# Tuning a nanobody against a Pirellulaceae carboxypeptidase regulatory-like domain

The starting design was a nanobody that sat with CDR2 across the strands and an adjoining loop of its target, a carboxypeptidase regulatory-like domain-containing protein from Pirellulaceae. All structures and binding effects described here were predicted by computation, not measured in a laboratory.

Target sequence: MFLLLAVGLFAGCMGGAGDRPDTGKVTGVVTLDGSPLEGATVMFQPTEGRPSAGETDSSGKYVLMYSVDVEGAKVGQHTVTISKENQKFDGDGELTSSKETVPSKYNQKTELSEEVASGENTIDFPLTSK

Starting nanobody: QVQLVETGGGLVQPGGSLRLSCAASGFTFTKTYIGWARQVPGKGLEWVSYILSGGFELYQDSVKGRFTISRDNAKSTVYLQMNSLKPEDTAVYYCATKDKPSASVKDANSWGQGTQVTVSS

A model of the two together, with the target as the first chain:
């Protein structure tokens, strides 16, 4: 009984993998001044290769995606940016303004650096507006 | 009510290009992850590309560099520019929404009716 279940699980789980870098899953919570920061983009840029990104939900939680098929980010060191731009549009739908609402030390002038390990990573960002 | 309407499919020769459009209504477009999944004959449903609310683009490895997703928030429309098409890209392409990033097509909230793309050899 259990051997048949195990064989089925192995057969169903192992399709589709190609050559790709080692990745670790990354989740966490972003707060600004102690409150969850909803709708922010969290981007992990590795030393080499493509970035991973996620967006925070109403509780400030994010999950990084490397590709449509792969959650997480490359194993190794990353520069991290966190941004939330307020965008305004005119009556014709043209962008008229875009204002960053997260302090520049977390995006344009980011001081954030994190290491991603293989397996699961929980990385929180308790940001301050000062 | 949520509606997703795909257009732009058709028959094209290998190496050709097509541009798919998905007109969306009935939800807050600017706060939704939206993109394209496809049903390849004899295979399961798979994500091709989707774009996060903040504009970050995600691609399946087999289409990265050939396909480009974009969104026009003013028109509530998402596009898929498909270049250098291969017979393996033959599929029904569906516009779909989701509210969280994940690798699973089962996390999609809403689906369009699909548009056929056929790349003849």
């Amino acid at each position: 009984m259990f051997l048949l279940l195990a064989v089925g699980l192995f057969a169903g789980c192992m399709g589709g993998a190609g050559d790709r870098p080692d990745t670790g899953k990354v989740t966490g919570v972003v707060t600004l001044d102690g409150s969850p920061l909803e709708g922010a983009t969290v981007m992990f840029q590795p030393t080499e290769g493509r970035p991973s990104a996620g967006e925070t939900d109403s509780s400030g939680k994010y999950v990084l995606m490397y590709s449509v098929d792969v959650e997480g980010a490359k194993v190794g060191q990353h520069t991290v940016t966190i941004s939330k731009e307020n965008q305004k549009f005119d009556g014709d739908g043209e962008l008229t303004s875009s204002k960053e609402t997260v302090p520049s030390k977390y995006n344009q002038k980011t001081e954030l650096s994190e290491e991603v390990a293989s397996g699961e990573n929980t990385i929180d960002f308790p940001l301050t507006s000062k | 009510q949520v509606q997703l309407v795909e257009t732009g499919g058709g028959l094209v020769q290998p190496g050709g290009s097509l541009r798919l459009s998905c007109a969306a209504s009935g939800f807050t477009f600017t706060k939704t992850y939206i993109g394209w999944a496809r049903q390849v004959p004899g295979k399961g449903l798979e994500w091709v590309s989707y774009i996060l609310s903040g504009g970050f683009e995600l691609y399946q490895d087999s289409v990265k560099g050939r396909f480009t997703i974009s969104r026009d928030n003013a028109k509530s429309t998402v596009y898929l520019q498909m270049n250098s098409l291969k017979p393996e890209d033959t599929a029904v392409y569906y516009c779909a929404t989701k509210d969280k990033p994940s690798a699973s097509v089962k996390d999609a909230n809403s689906w369009g009716q699909g548009t056929q793309v056929t790349v003849s050899s």

Numbering runs sequentially along each chain, without an antibody scheme. On the strands, target Glu55 took hydrogen bonds from binder Ser53 and Gly54 and lay against binder Tyr33 and Leu52, while binder Phe56 covered target Pro51 and Ala53.

On the loop, binder Trp47 and Tyr50 rested against target Val68, which shared a backbone hydrogen bond with binder Tyr59. Binder Leu58, Pro101 and Ala103 between them met target Met65, Ser67 and Asp69. Target Arg50 formed a salt bridge with binder Asp61 but also lay near the like charge of binder Lys64.

## 1. Tyr33His and Leu52Trp

The variant carrying Tyr33His in CDR1 and Leu52Trp in CDR2 was far inferior to the start by the score. Both original side chains had leaned on target Glu55. No reliable pose emerged, so crowding by the large indole is only a guess.

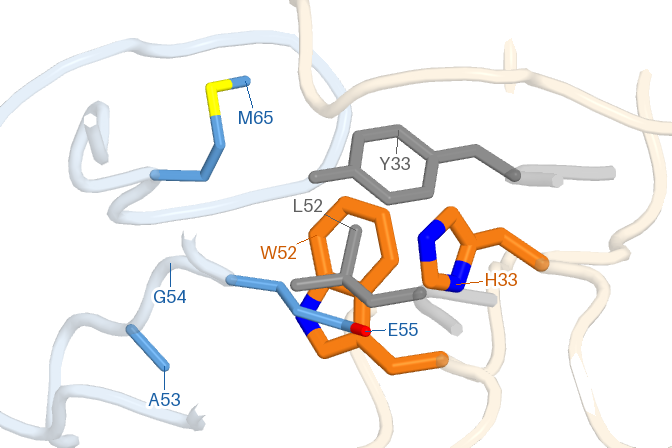
Leu52Trp and Tyr33His near target Ala53, Gly54, Glu55 and Met65, with old side chains gray, new ones orange and target residues blue. The close-ups each come from a single predicted structure, whose polar contacts are dashed; the description keeps to bonds found in a majority of the models.

## 2. Tyr33Trp, Gly55Gln and Leu58Glu

Combining Tyr33Trp, Gly55Gln and Leu58Glu also scored far below the start, and the complex could not be modelled with confidence. Binder Leu58 had lain against target Met65 and Ser67, where a carboxylate may be unwelcome. Added bulk at binder positions 33 and 55, both near target Glu55, could equally have been responsible.

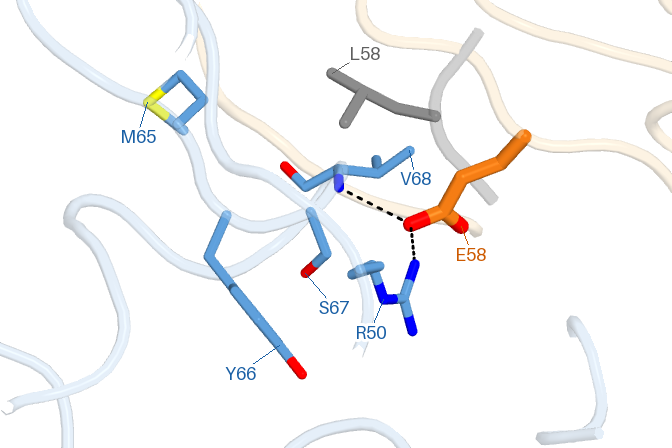
Leu58Glu with target Arg50 and Met65 through Val68.

## 3. Phe56Asn and Leu58Gln

With Phe56Asn and Leu58Gln, the design was again far inferior to the start. Two hydrophobic CDR2 side chains that had covered target Pro51, Ala53, Met65 and Ser67 became polar amides. That probably sacrificed nonpolar burial, though there was no dependable pose to inspect.

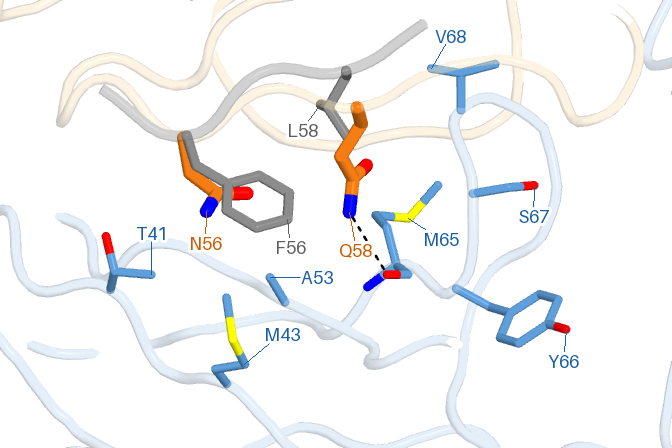
Phe56Asn and Leu58Gln with target Thr41, Met43, Ala53 and Met65 through Val68.

## 4. Leu52Phe, Lys100Ser and Pro101Ala

Leu52Phe, together with Lys100Ser and Pro101Ala in CDR3, proved superior by the score, and all three were carried forward. Binder Phe52 kept the contacts with target Gly54 and Glu55 and added Ala53, plausibly because a flat ring lies well over a strand with such small residues.

Binder Ala101 still met target Met65, position 100 had no lasting contact before or after, and binder Phe56 left target Pro51. The gain cannot be assigned to any one mutation.

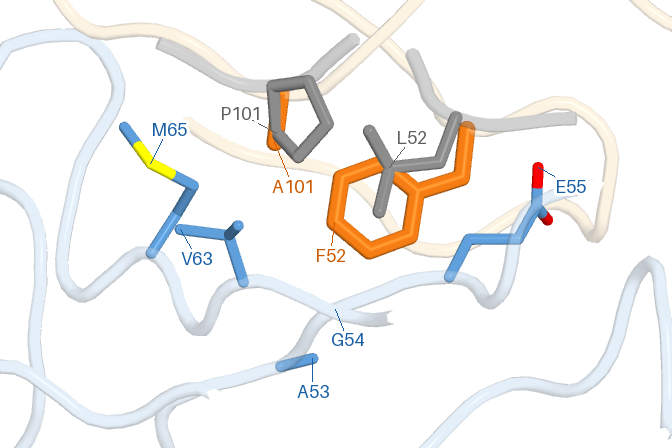
Leu52Phe and Pro101Ala with target Ala53 through Glu55, Val63 and Met65.

## 5. Tyr59Asn

On its own, Tyr59Asn in CDR2 was inferior to the best design so far and was dropped. Either residue only grazed target Arg50, Ser67 and Val68, so the contacts do not explain the loss.

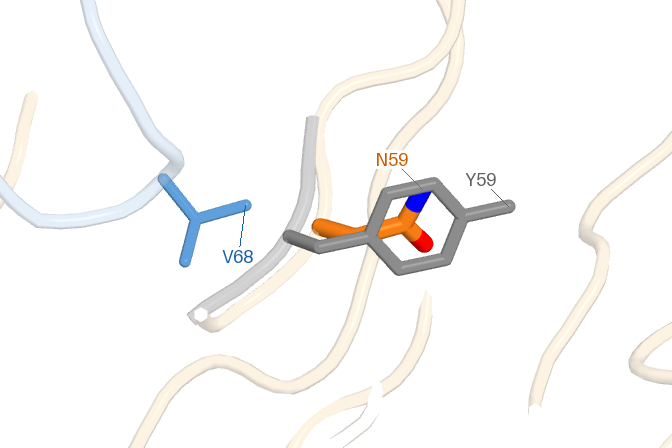
Tyr59Asn beside target Val68.

## 6. Tyr33Ser

The single mutation Tyr33Ser gave a superior score and was kept. Where the tyrosine had simply rested against target Glu55, serine made a hydrogen bond to it, and binder Phe52 gained contact with target Thr41. A small hydroxyl donor apparently suited the carboxylate better than a bulky ring did.

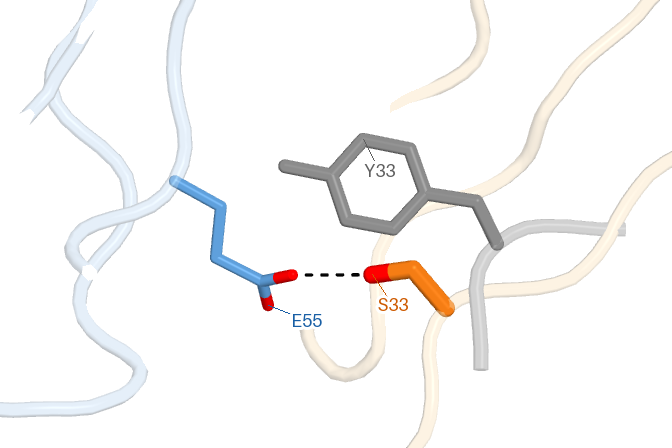
Tyr33Ser beside target Glu55.

## 7. Ser53Thr and Leu58Phe

Pairing Ser53Thr with Leu58Phe in CDR2 was superior by the score, making this the best design so far. Binder Thr53 preserved both hydrogen bonds to target Glu55 and added packing against it. Binder Phe58 retained target Met65, Ser67 and Val68 while reaching Ala53, thereby spanning loop and strand.

Binder Tyr50 gained hydrogen bonds to the backbone of target Ser67 and Val68, and binder Ala103 reached target Val70. Binder Phe52 lost target Thr41, and binder Tyr59 lost its backbone bond to target Val68. Either mutation, or both, may have produced a closer fit.

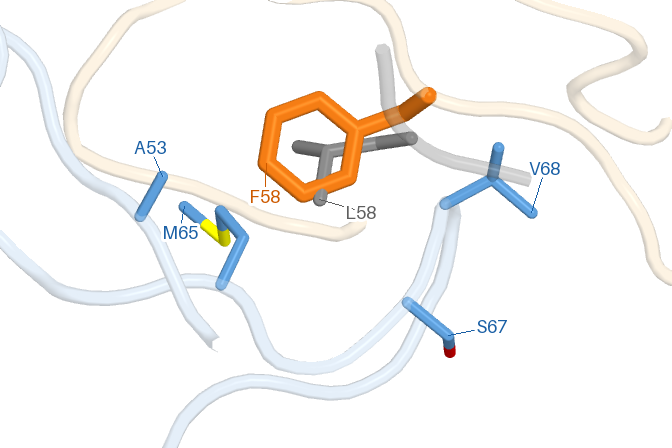
Leu58Phe with target Ala53, Met65, Ser67 and Val68.

## 8. Phe56Pro and Ser100Arg

The variant with Phe56Pro and Ser100Arg was inferior by the score and was set aside. Binder Phe56 had by now covered target Thr41, Met43 and Ala53, and proline gave up Met43. Binder Arg100 made a new hydrogen bond to the backbone of target Thr56, and binder Phe52 reached target Met65, but these gains apparently did not compensate.

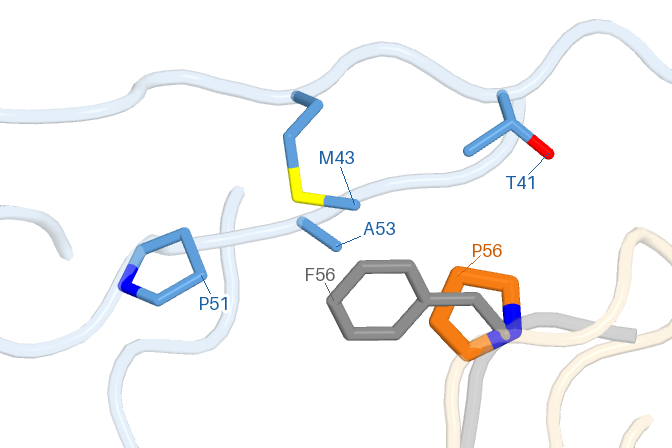
Phe56Pro with target Thr41, Met43, Pro51 and Ala53.

## 9. Lys31Ser, Glu57Thr and Ala103Leu

Together, Lys31Ser, Glu57Thr and Ala103Leu were far inferior to the best design so far. Binder positions 31 and 57 made no persistent contact in either form. In CDR3, Leu103 kept target Met65 but exchanged Asp69 and Val70 for Glu71, and binder Tyr50 lost both bonds to the target backbone. The longer side chain may have disturbed the seating of the target loop.

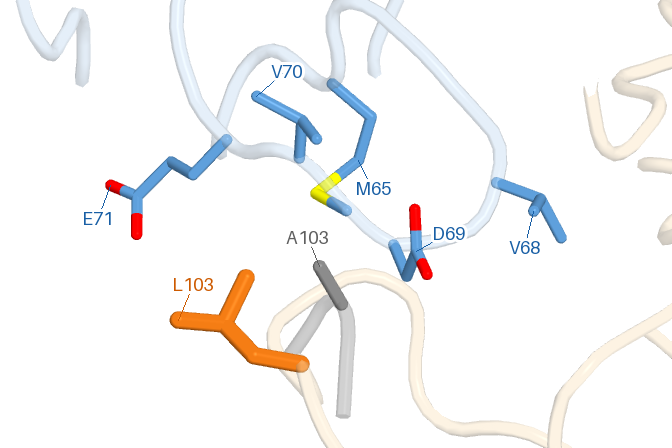
Ala103Leu with target Met65 and Val68 through Glu71.

## 10. Ala101Trp and Ser102Met

Enlarging two CDR3 residues through Ala101Trp and Ser102Met yielded a far inferior score. Both originals had brushed target Met65, and neither replacement found a stable contact. Binder Tyr50 lost its bond to target Ser67 and binder Ala103 left target Val70, suggesting that the bulk unsettled its neighbours.

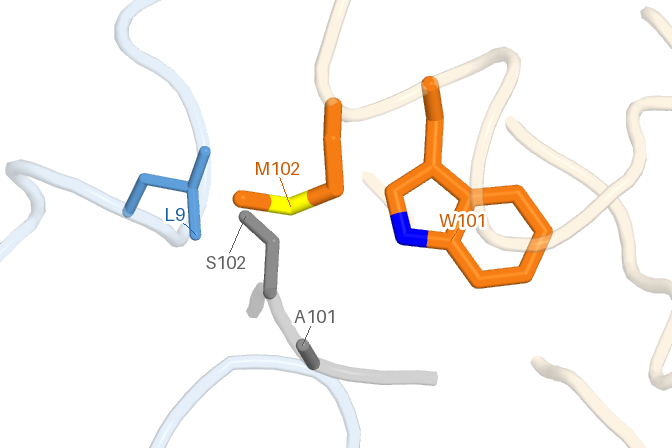
Ala101Trp and Ser102Met with target Leu9, the old binder superimposed on the new pose.

## 11. Gly54Asn and Ala103Leu

By the score, Gly54Asn with Ala103Leu was far inferior. Binder Asn54 gained a hydrogen bond to target Thr41, which glycine had hardly touched. However, binder Leu103 again lost target Asp69 and Val70, and binder Tyr50 lost its bond to target Ser67. The repetition casts suspicion on the leucine, although it was never tested alone.

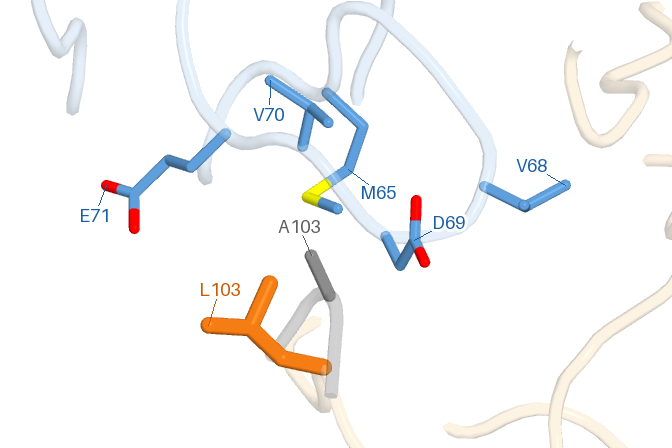
Ala103Leu beside target Met65, Val68, Asp69, Val70 and Glu71.

## 12. Tyr50Asp, Tyr59Asn and Ala101Leu

Introducing Tyr50Asp, Tyr59Asn and Ala101Leu left the design far inferior, with no trustworthy pose. Aspartate is probably too short to replace binder Tyr50, which both covered target Val68 and bonded to the loop backbone. The other two positions had made only glancing contacts, though Tyr59Asn had already been unfavorable alone.

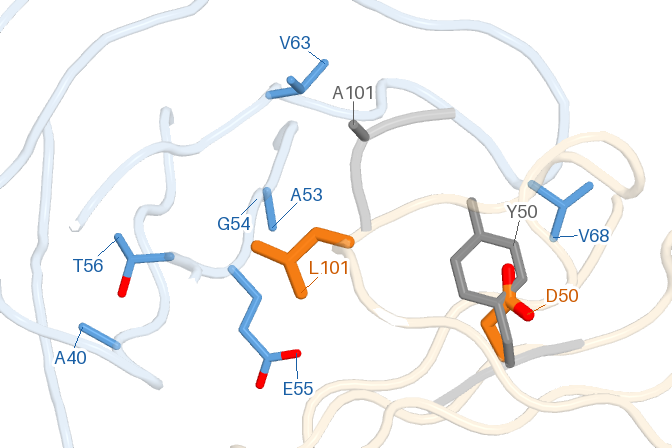
Ala101Leu and Tyr50Asp superimposed on the earlier design's pose, with target residues including Glu55, Val63 and Val68.

## 13. Phe52Ala, Phe58Trp and Ala103Tyr

A far inferior score followed Phe52Ala, Phe58Trp and Ala103Tyr. The first removed the ring lying over target Ala53 through Glu55, and the others enlarged side chains already touching target Met65. Lost packing and crowding are both plausible, but the binder's placement was too uncertain to tell.

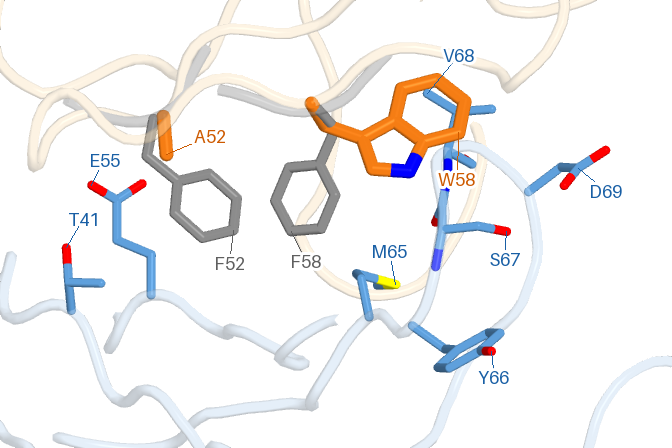
Phe58Trp and Phe52Ala superimposed on the earlier design's pose, with target Thr41, Glu55 and Met65 through Asp69.

## 14. Ser33Arg, Lys98Ile and Ala101Tyr

The combination of Ser33Arg, Lys98Ile and Ala101Tyr was far inferior by the score. Binder Arg33 replaced the hydrogen bond to target Glu55 with a salt bridge, and binder Tyr101 settled against target Val63 and Met65, while binder Ile98 made no lasting contact. As in variant 10, binder Tyr50 lost its bond to target Ser67 and binder Ala103 left target Val70, which may have outweighed the gains.

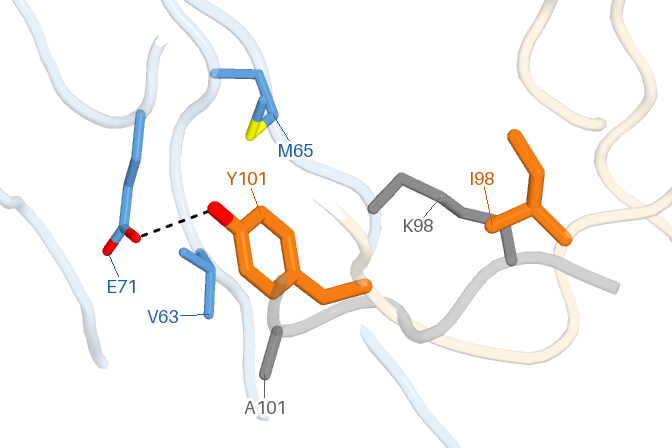
Ala101Tyr and Lys98Ile with target Val63, Met65 and Glu71.

## 15. Phe56Leu

Phe56Leu alone was far inferior to the best design so far. Leucine kept target Thr41 and Ala53 but traded Met43 for target Gly54. Binder Ser33, Tyr50 and Phe52 also lost their respective interactions with target Glu55, Ser67 and Ala53. Hydrophobicity alone seemed insufficient, and the ring's reach may have steadied the wider interface.

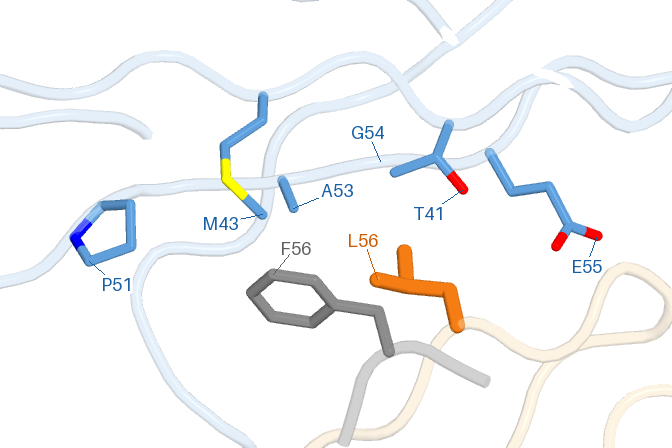
Phe56Leu with target Thr41, Met43, Pro51 and Ala53 through Glu55.

## 16. Ser33Tyr

The reversion Ser33Tyr was far inferior by the score. Packing replaced the hydrogen bond to target Glu55, and the pose shifted. Binder Thr53 no longer packed against that glutamate, and binder Tyr50 lost its bond to target Ser67. As variant 6 had suggested, a ring here seemed to fit poorly.

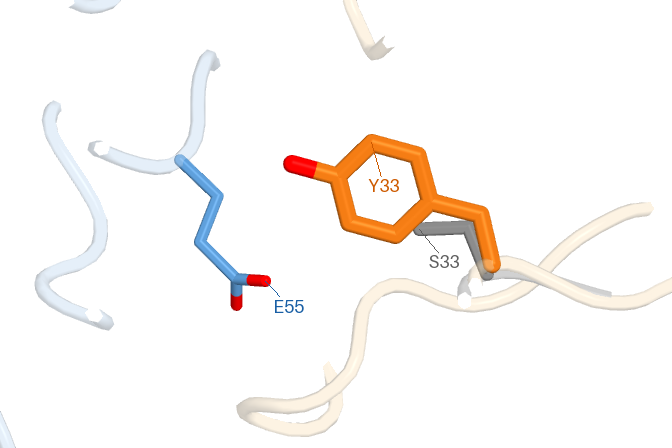
Ser33Tyr beside target Glu55, the old binder superimposed on the new pose.

## The final design and what this target wants

The best design overall was variant 7, carrying Tyr33Ser, Leu52Phe, Ser53Thr, Leu58Phe, Lys100Ser and Pro101Ala. It was far superior to the start by the score, and its interface was predicted with confidence.

Final nanobody: QVQLVETGGGLVQPGGSLRLSCAASGFTFTKTSIGWARQVPGKGLEWVSYIFTGGFEFYQDSVKGRFTISRDNAKSTVYLQMNSLKPEDTAVYYCATKDSASASVKDANSWGQGTQVTVSS

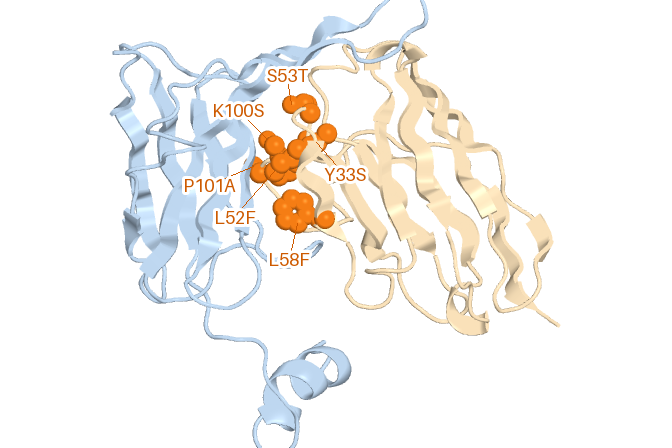
The whole final complex, with the target pale blue, the binder pale orange and side chains that differ from the start as orange spheres.

The predictions favor small hydroxyl side chains at binder positions 33 and 53, hydrogen bonding to target Glu55. They also favor phenylalanines at binder positions 52, 56 and 58, gathered around target Ala53 and extending to Glu55, Met43 and Met65 respectively. Single mutations support Ser33 and Phe56 directly, whereas the others were tested only in combination.

At the target loop, the preferred binder keeps Trp47 and Tyr50 against target Val68, with the tyrosine bonded to the target backbone, and a small residue at position 103 against target Met65, Asp69 and Val70. In the framework, binder Asp61 pairs with target Arg50 and binder Asn73 meets target Gln87 and Phe89, though neither was varied.

The predictions argue against bulk at binder position 33 or at 101 through 103, polar replacements at 56 and 58, and giving up the rings of Tyr50, Phe56 or Tyr59. A new hydrogen bond or salt bridge deserves caution if it comes with the loss of binder Tyr50's bond to target Ser67, since every variant seen to lose that bond scored far lower.